The binder covered a largely helical surface of a transglycosylase SLT domain-containing protein from Sphingomonadales, where aromatic and aliphatic side chains lay alongside polar and charged ones. The starting design, a 64-residue minibinder, met this surface with two helices.

Target sequence: MMRFVPCLIGTLLCGAMIPSPAQARTRNPDEERLIGTCIHRASLGRPWLEKTLWGLRDQEAGWIGAEVANTNGTHDLGPLQINSWWVGRIAAHIGRPKAHVRHWLRFDSCFNAEAARWVFLSALRTTRDYWKAVGVYHSPTAWRQRNYIASVALHLSGRFGSDVFVLEPSPAAAQLK

Starting binder: MPRLTPPQAAERVADALQDVQDAIRAVADDPTPETRQRLEDKAQELMRNLKAYGEALERAARQQ

Backbone model:
């Protein structure tokens, strides 16, 4: 189940809601390298999945320790902003206590990236469509999904160039396997 | 021509992404010069829509 993002007026305004000017002004390069390593590991040798997780991370813009309140009482956790709705589901899946899973989602960037993979692949299995899965990762609401899809596509184009959409392996081509 | 709002531009990006996905399938099903050209055409259309979406976001941010 995907969360509602409280930023209804656009992606740029969501970015302007960064909680701390010091965090917005100063980004820890070691933390960014760790997040990148964790995304790479979570992709399990699938370049299309690694690119996907980067697109999601770029849009979500989370950080290690993040706990961002939503209007429905849930929180988005860690670098890839995993909604707390998933805590119980992940805990049941891996046989671990909810409190531990919640802590790991906030503070363990590799656990967070693996959870993001699991959530995205669950959406892909359900929707059988790559871009619908990207939208569902963010929200059950169709117009929010479309806005999110556009934002993620923009990040993918910026990070990987336009060839990400048309060359093998690509996110769209990979879903056909 | 009226300028698109961010939601309007996002809808066009989503439609263009579907067109690229369909064009990739068409090449996979029948790899001809025609199907490959349609894929390139749809990829170019997507890039134009992504540019327009970025511009719409910038306009909305300036009008705050």

On the binder's first helix, Ala10, Val13 and Ala14 rested against target Asn147, Ala150 and Arg146, respectively, while Leu17 lay among Trp131, Ala153 and Phe165. On the second, Leu46, Met47 and Leu50 gathered around target Phe165, and Tyr53 hydrogen-bonded to Ser151. Nothing was measured experimentally: all structures and effects on binding were computational predictions. Each variant was made from the best design up to that point, called the reference.

## Variant 1: positions 21 and 50

Changing glutamine 21 to lysine and leucine 50 to arginine was predicted to destabilize the complex. In the reference, Gln21 touched target Ala172, and Leu50 nestled against Ala153, Leu154 and Phe165. The variant could not be placed reliably, so its contacts were unknown. A charged arginine plausibly suited that nonpolar patch poorly, although the lysine may have contributed.

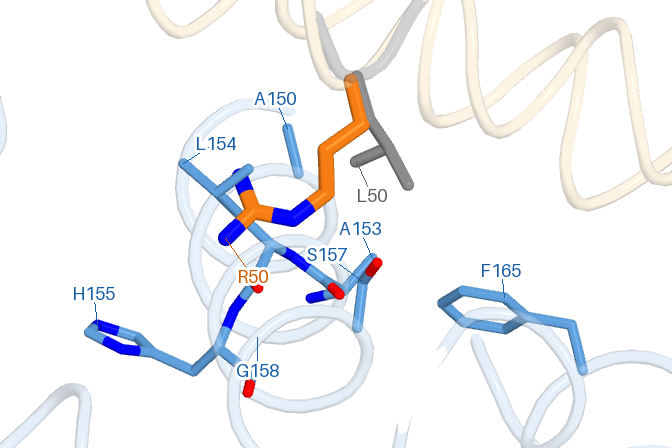
Leucine 50 to arginine, overlaid on the reference pose near target Ala153, Leu154 and Phe165, with the old side chain gray, the new one orange and target residues blue. Dashes in these pictures mark polar contacts in a single prediction; a bond that most other predictions lack is treated as absent in the text.

## Variant 2: positions 18 and 24

With glutamine 18 changed to arginine and isoleucine 24 to valine, predicted affinity rose. Gln18 had grazed target Asp129, whereas Arg18 found no lasting partner. Ile24 had leaned on target Ala173, and the smaller valine only brushed Phe165. Binder Tyr53 gained packing against target Ser151, but the contacts offered no clear explanation for the improvement. Both substitutions were carried forward.

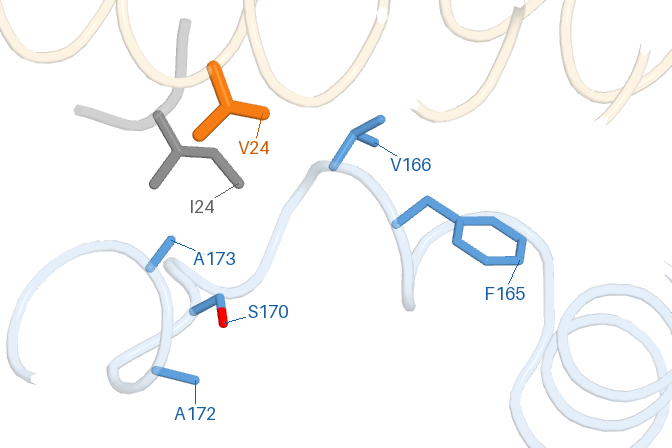
Isoleucine 24 to valine, with target Phe165, Val166 and Ala173.

## Variant 3: positions 18 and 21

The variant taking arginine 18 to tyrosine and glutamine 21 to arginine came out far ahead in the prediction. Tyr18 laid its ring against target Trp131 and hydrogen-bonded to Asp129. Gln21 had contacted Trp131 in the reference, while Arg21 formed a salt bridge with Asp129 and touched Ala172. Along the same helix, Ala14 gained packing and Asp15 a salt bridge with target Arg146, and Leu17 reached Ile149. Aromatic packing and complementary charge may together have seated the helix better, but neither substitution could be credited alone. This variant became the reference.

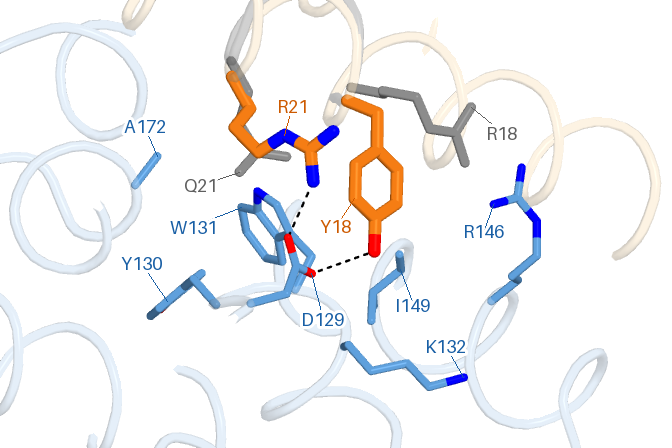
Arginine 18 to tyrosine and glutamine 21 to arginine, with target Asp129, Trp131 and Ala172.

## Variant 4: positions 17 and 21

Converting leucine 17 to lysine and arginine 21 to glutamine was predicted to be severely damaging. No dependable binding arrangement emerged. Leu17 had occupied a hydrophobic site formed by target Trp131, Ile149, Ala153 and Phe165, where burying a lysine's charge would probably be costly. Glutamine also lacked the charge for Arg21's salt bridge to target Asp129.

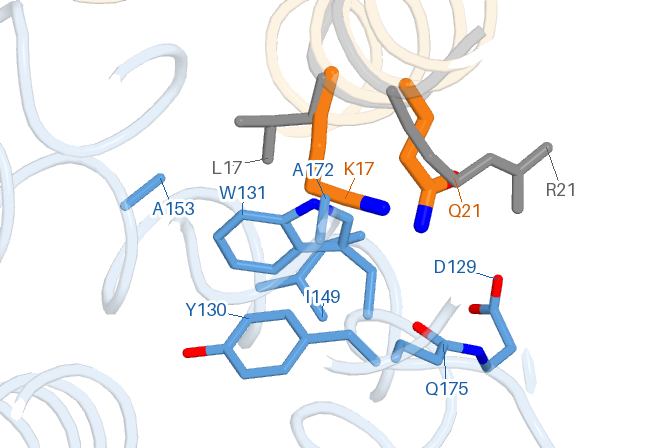
Leucine 17 to lysine and arginine 21 to glutamine, overlaid on the reference pose near target Asp129, Trp131 and Ile149.

## Variant 5: positions 18 and 57

Substitution of tyrosine 18 to phenylalanine and leucine 57 to valine left predicted affinity about level. Without the hydroxyl, Phe18 could not hydrogen-bond to target Asp129, but it stayed against Trp131 and also met Lys132. Val57 lost the leucine's faint contact with target Leu154, and binder Leu17 parted from Ile149. The hydrogen bond thus appeared dispensable, and the reference was kept.

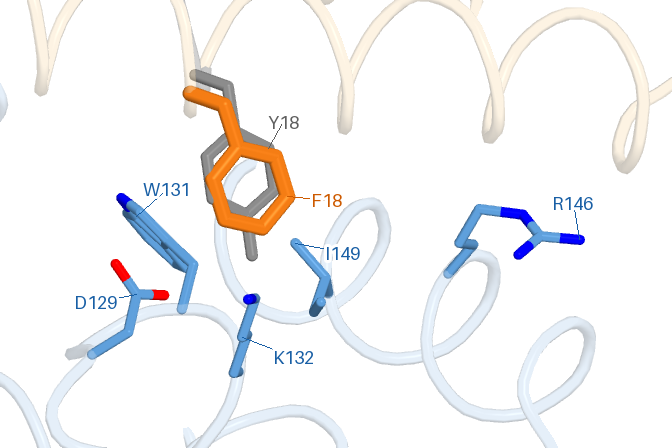
Tyrosine 18 to phenylalanine, with target Asp129, Trp131 and Lys132.

## Variant 6: positions 15 and 21

Changing aspartate 15 to tryptophan and arginine 21 to serine was expected to hurt binding. Their respective salt bridges to target Arg146 and Asp129 disappeared, as did binder Tyr18's hydrogen bond. Trp15 made no consistent contact in return, and Ser21 only skimmed target Trp131 and Ala172. Losing several polar interactions at once probably accounted for the decline.

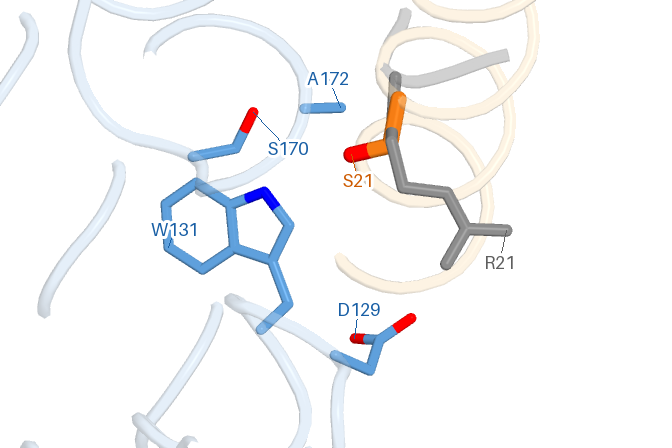
Arginine 21 to serine, with target Asp129, Trp131 and Ala172.

## Variant 7: positions 11 and 58

Glutamate 11 to aspartate, combined with glutamate 58 to phenylalanine, made predicted affinity fall sharply. Asp11 preserved the salt bridge to target Arg146, exchanging the glutamate's packing for a backbone hydrogen bond. Position 58, on the second helix, had no steady partner before or after, and binder Leu17 lost touch with target Ile149. These modest changes did not explain so large a loss.

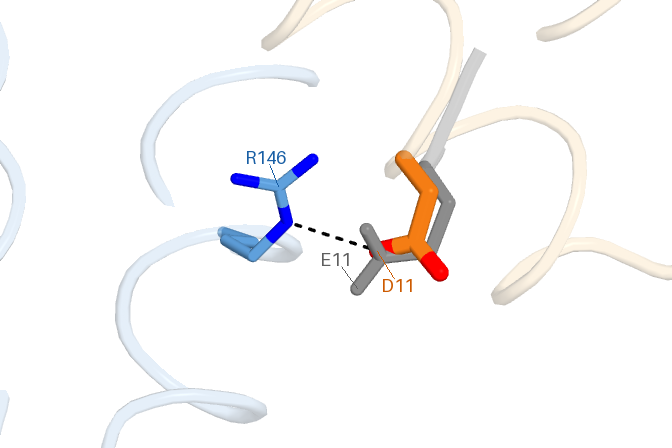
Glutamate 11 to aspartate, beside target Arg146.

## Variant 8: positions 17 and 20

Taking leucine 17 to valine and valine 20 to aspartate was predicted to destabilize the complex greatly. The shorter Val17 retained target Trp131 and Ile149 but no longer reached Ala153 or Phe165. Asp20 remained against Phe165, setting a carboxylate where a nonpolar side chain had met the ring, which was probably unfavorable. Binder Ala10, Tyr18 and Tyr53 lost interactions as well.

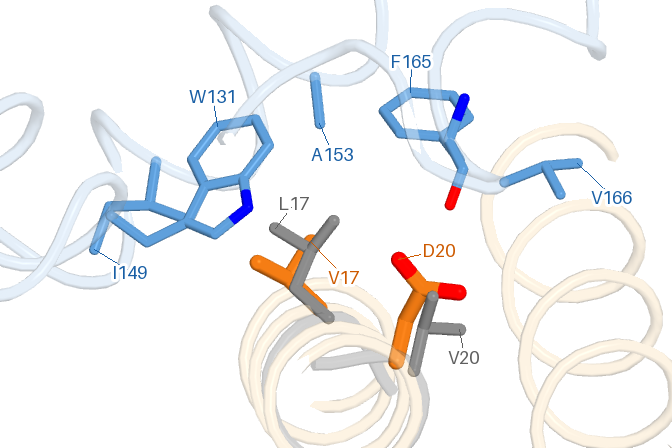
Leucine 17 to valine and valine 20 to aspartate, with target Trp131, Ile149 and Phe165.

## Variant 9: positions 21 and 53

Arginine 21 to glutamine and tyrosine 53 to phenylalanine were together predicted to be tolerated, without displacing the reference. Gln21 gave up the salt bridge to target Asp129 for glancing contacts, while binder Tyr18 gained packing on that aspartate. Phe53 lost the hydrogen bond to target Ser151 but still covered Ala150, Ser151 and Leu154, suggesting that the ring mattered more than its hydroxyl. Tolerance of Gln21 also pointed to Lys17 as the likelier problem in variant 4.

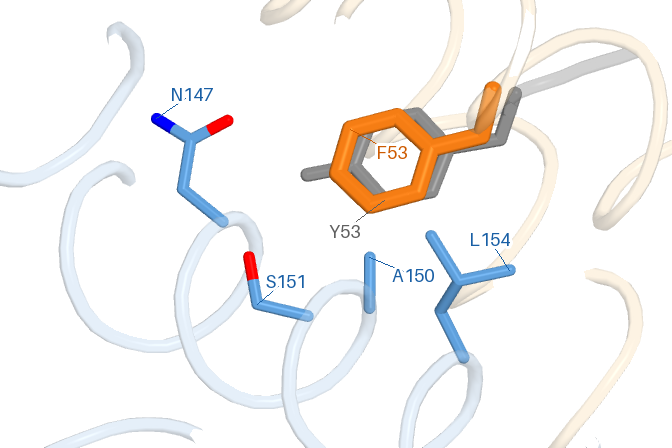
Tyrosine 53 to phenylalanine, with target Ala150, Ser151 and Leu154.

## Variant 10: positions 17 and 49

The variant changing leucine 17 to valine and asparagine 49 to phenylalanine came out roughly even in the prediction and was not retained. Of the leucine's target partners, Val17 kept only Trp131, and neither residue at position 49 engaged the target steadily. A smaller hydrophobic residue therefore seemed acceptable at 17, which implicated Asp20 in the loss seen with variant 8.

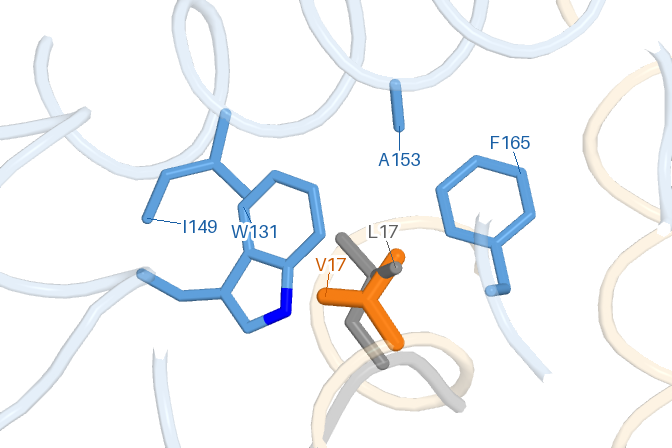
Leucine 17 to valine, with target Trp131, Ile149, Ala153 and Phe165.

## Variant 11: positions 47 and 53

After methionine 47 was changed to isoleucine and tyrosine 53 to methionine, the design came out far behind in the prediction. The binder shifted: position 47 moved from target Ser162 and Phe165 to Arg146 and Ile149, and position 53 from Ala150, Ser151 and Leu154 to Phe165 and Val166. The hydrogen bonds of binder Tyr53 and Tyr18 were lost. Since phenylalanine had been tolerated at 53, an aromatic ring there may have helped hold the binder in register, although that substitution was not tested alone.

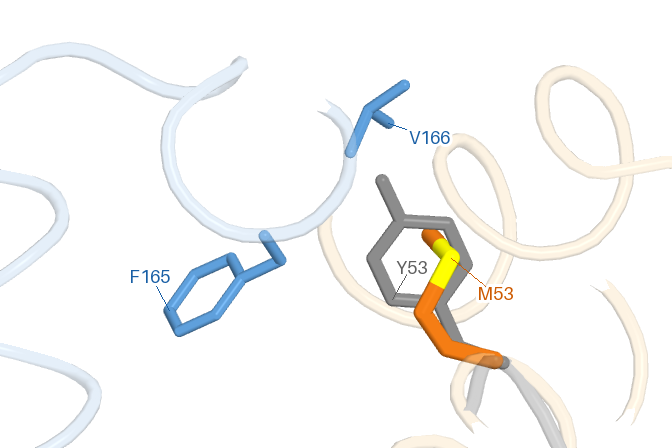
Tyrosine 53 to methionine near target Phe165 and Val166, with the old binder overlaid on the new pose.

## Variant 12: positions 11 and 14

Changing glutamate 11 to aspartate and alanine 14 to valine was predicted to stabilize the complex. Asp11 again held target Arg146 through a salt bridge and a backbone hydrogen bond. Val14 kept the alanine's contact with Arg146 and extended to Ile149, plausibly filling nonpolar space. Elsewhere, binder Tyr18 gained packing on target Asp129, while Leu17 lost Ile149 and Met47 lost Phe165. Both substitutions entered the reference. The result also cast suspicion on Phe58, rather than Asp11, in variant 7.

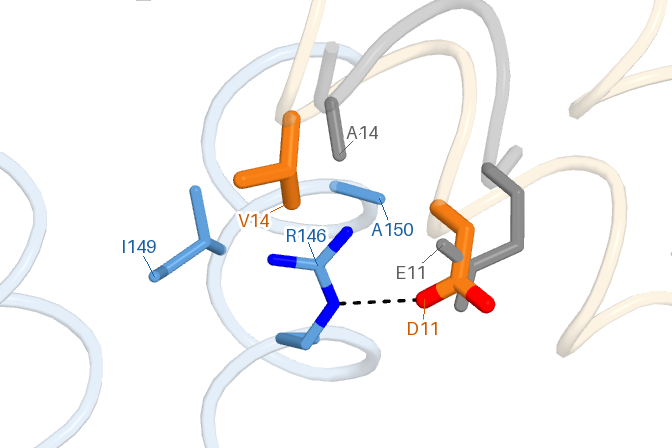
Alanine 14 to valine and glutamate 11 to aspartate, with target Arg146, Ile149 and Ala150.

## Variant 13: positions 13 and 58

Valine 13 to glutamine, paired with glutamate 58 to methionine, was expected to hurt binding badly. The binder adopted a different pose, with position 13 leaving target Ala150 for Phe165 and the formerly unengaged position 58 meeting Leu124, Arg128, Asp129 and Tyr130. A larger, polar residue may have fitted poorly against Ala150, or a hydrophobic one at 58 may have encouraged another arrangement.

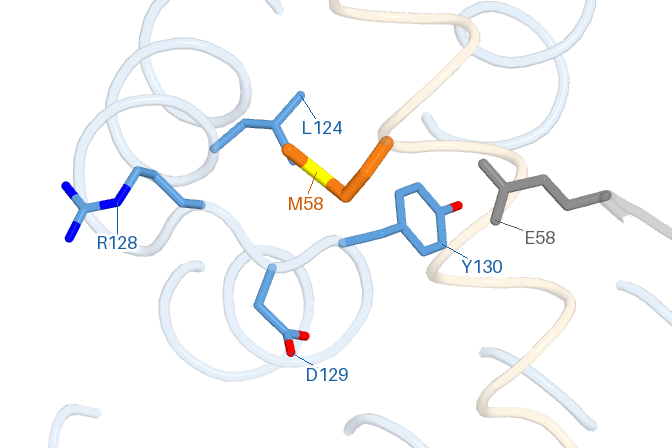
Glutamate 58 to methionine near target Leu124, Arg128, Asp129 and Tyr130, with the old binder overlaid on the new pose.

## Variant 14: positions 18 and 47

With tyrosine 18 changed to glutamate and methionine 47 to isoleucine, predicted affinity hardly moved, and the reference stood. Glu18 lost the tyrosine's contacts with target Asp129 and Trp131, Ile47 touched Ser162 as the methionine had, and the pose shifted. The contacts did not reveal why losing the ring cost so little. Tolerance of Ile47 did, however, strengthen the case against Met53 in variant 11.

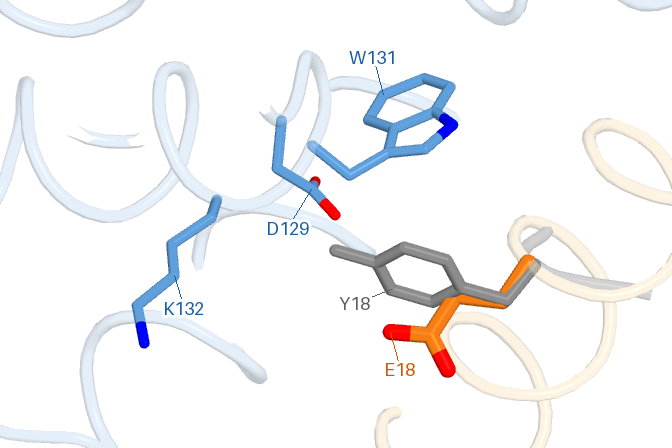
Tyrosine 18 to glutamate, with target Asp129, Trp131 and Lys132.

## Variant 15: positions 14 and 15

Converting valine 14 to methionine and aspartate 15 to isoleucine was predicted to be tolerated, with no clear gain. Met14 preserved the packing against target Arg146 and Ile149. Ile15 forfeited the salt bridge to Arg146, and binder Asp11 lost its backbone hydrogen bond, though its remaining salt bridge may have sufficed. Neither substitution was kept.

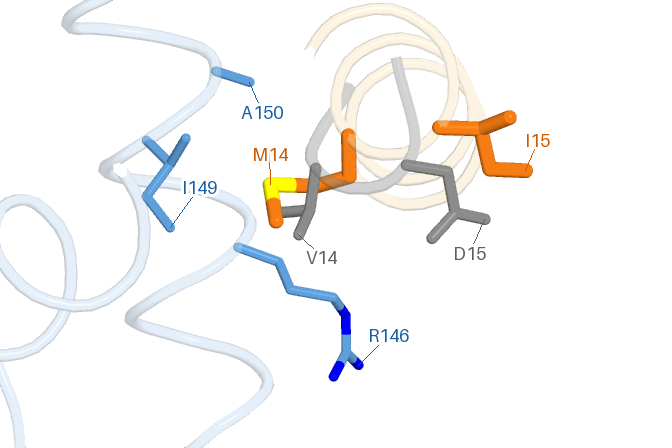
Valine 14 to methionine and aspartate 15 to isoleucine, with target Arg146, Ile149 and Ala150.

## The resulting interface

The best design was variant 12, which came out far ahead of the start in the prediction and had a confidently modelled interface. It carried the new residues Asp11, Val14, Tyr18, Arg21 and Val24.

Final binder: MPRLTPPQAADRVVDALYDVRDAVRAVADDPTPETRQRLEDKAQELMRNLKAYGEALERAARQQ

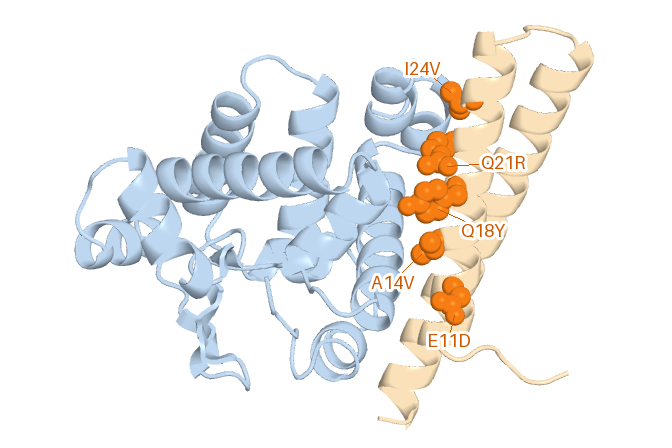
The final complex, with the target pale blue, the binder pale orange and side chains that differ from the start as orange spheres.

Because substitutions came in pairs, preferences at single positions remained inferences. The predictions favored a hydrophobic center, with binder positions 13, 17, 20 and 50 covering target Trp131, Ala150, Ala153, Leu154 and Phe165. They also favored an aromatic ring at 53, with or without a hydroxyl, and a nonpolar residue such as valine or methionine at 14, reaching target Ile149.

Around this center, the favored design placed acidic residues at 11 and 15 beside target Arg146, and tyrosine 18 and arginine 21 beside target Asp129. The polar contacts at 15, 18 and 21 each appeared expendable, but predicted affinity fell when they were lost together. The changes to avoid, on these predictions, were introducing charged or polar side chains into the hydrophobic center, removing the ring at 53, and replacing glutamate 58 with a hydrophobic residue, even though that glutamate made no steady contact with the target.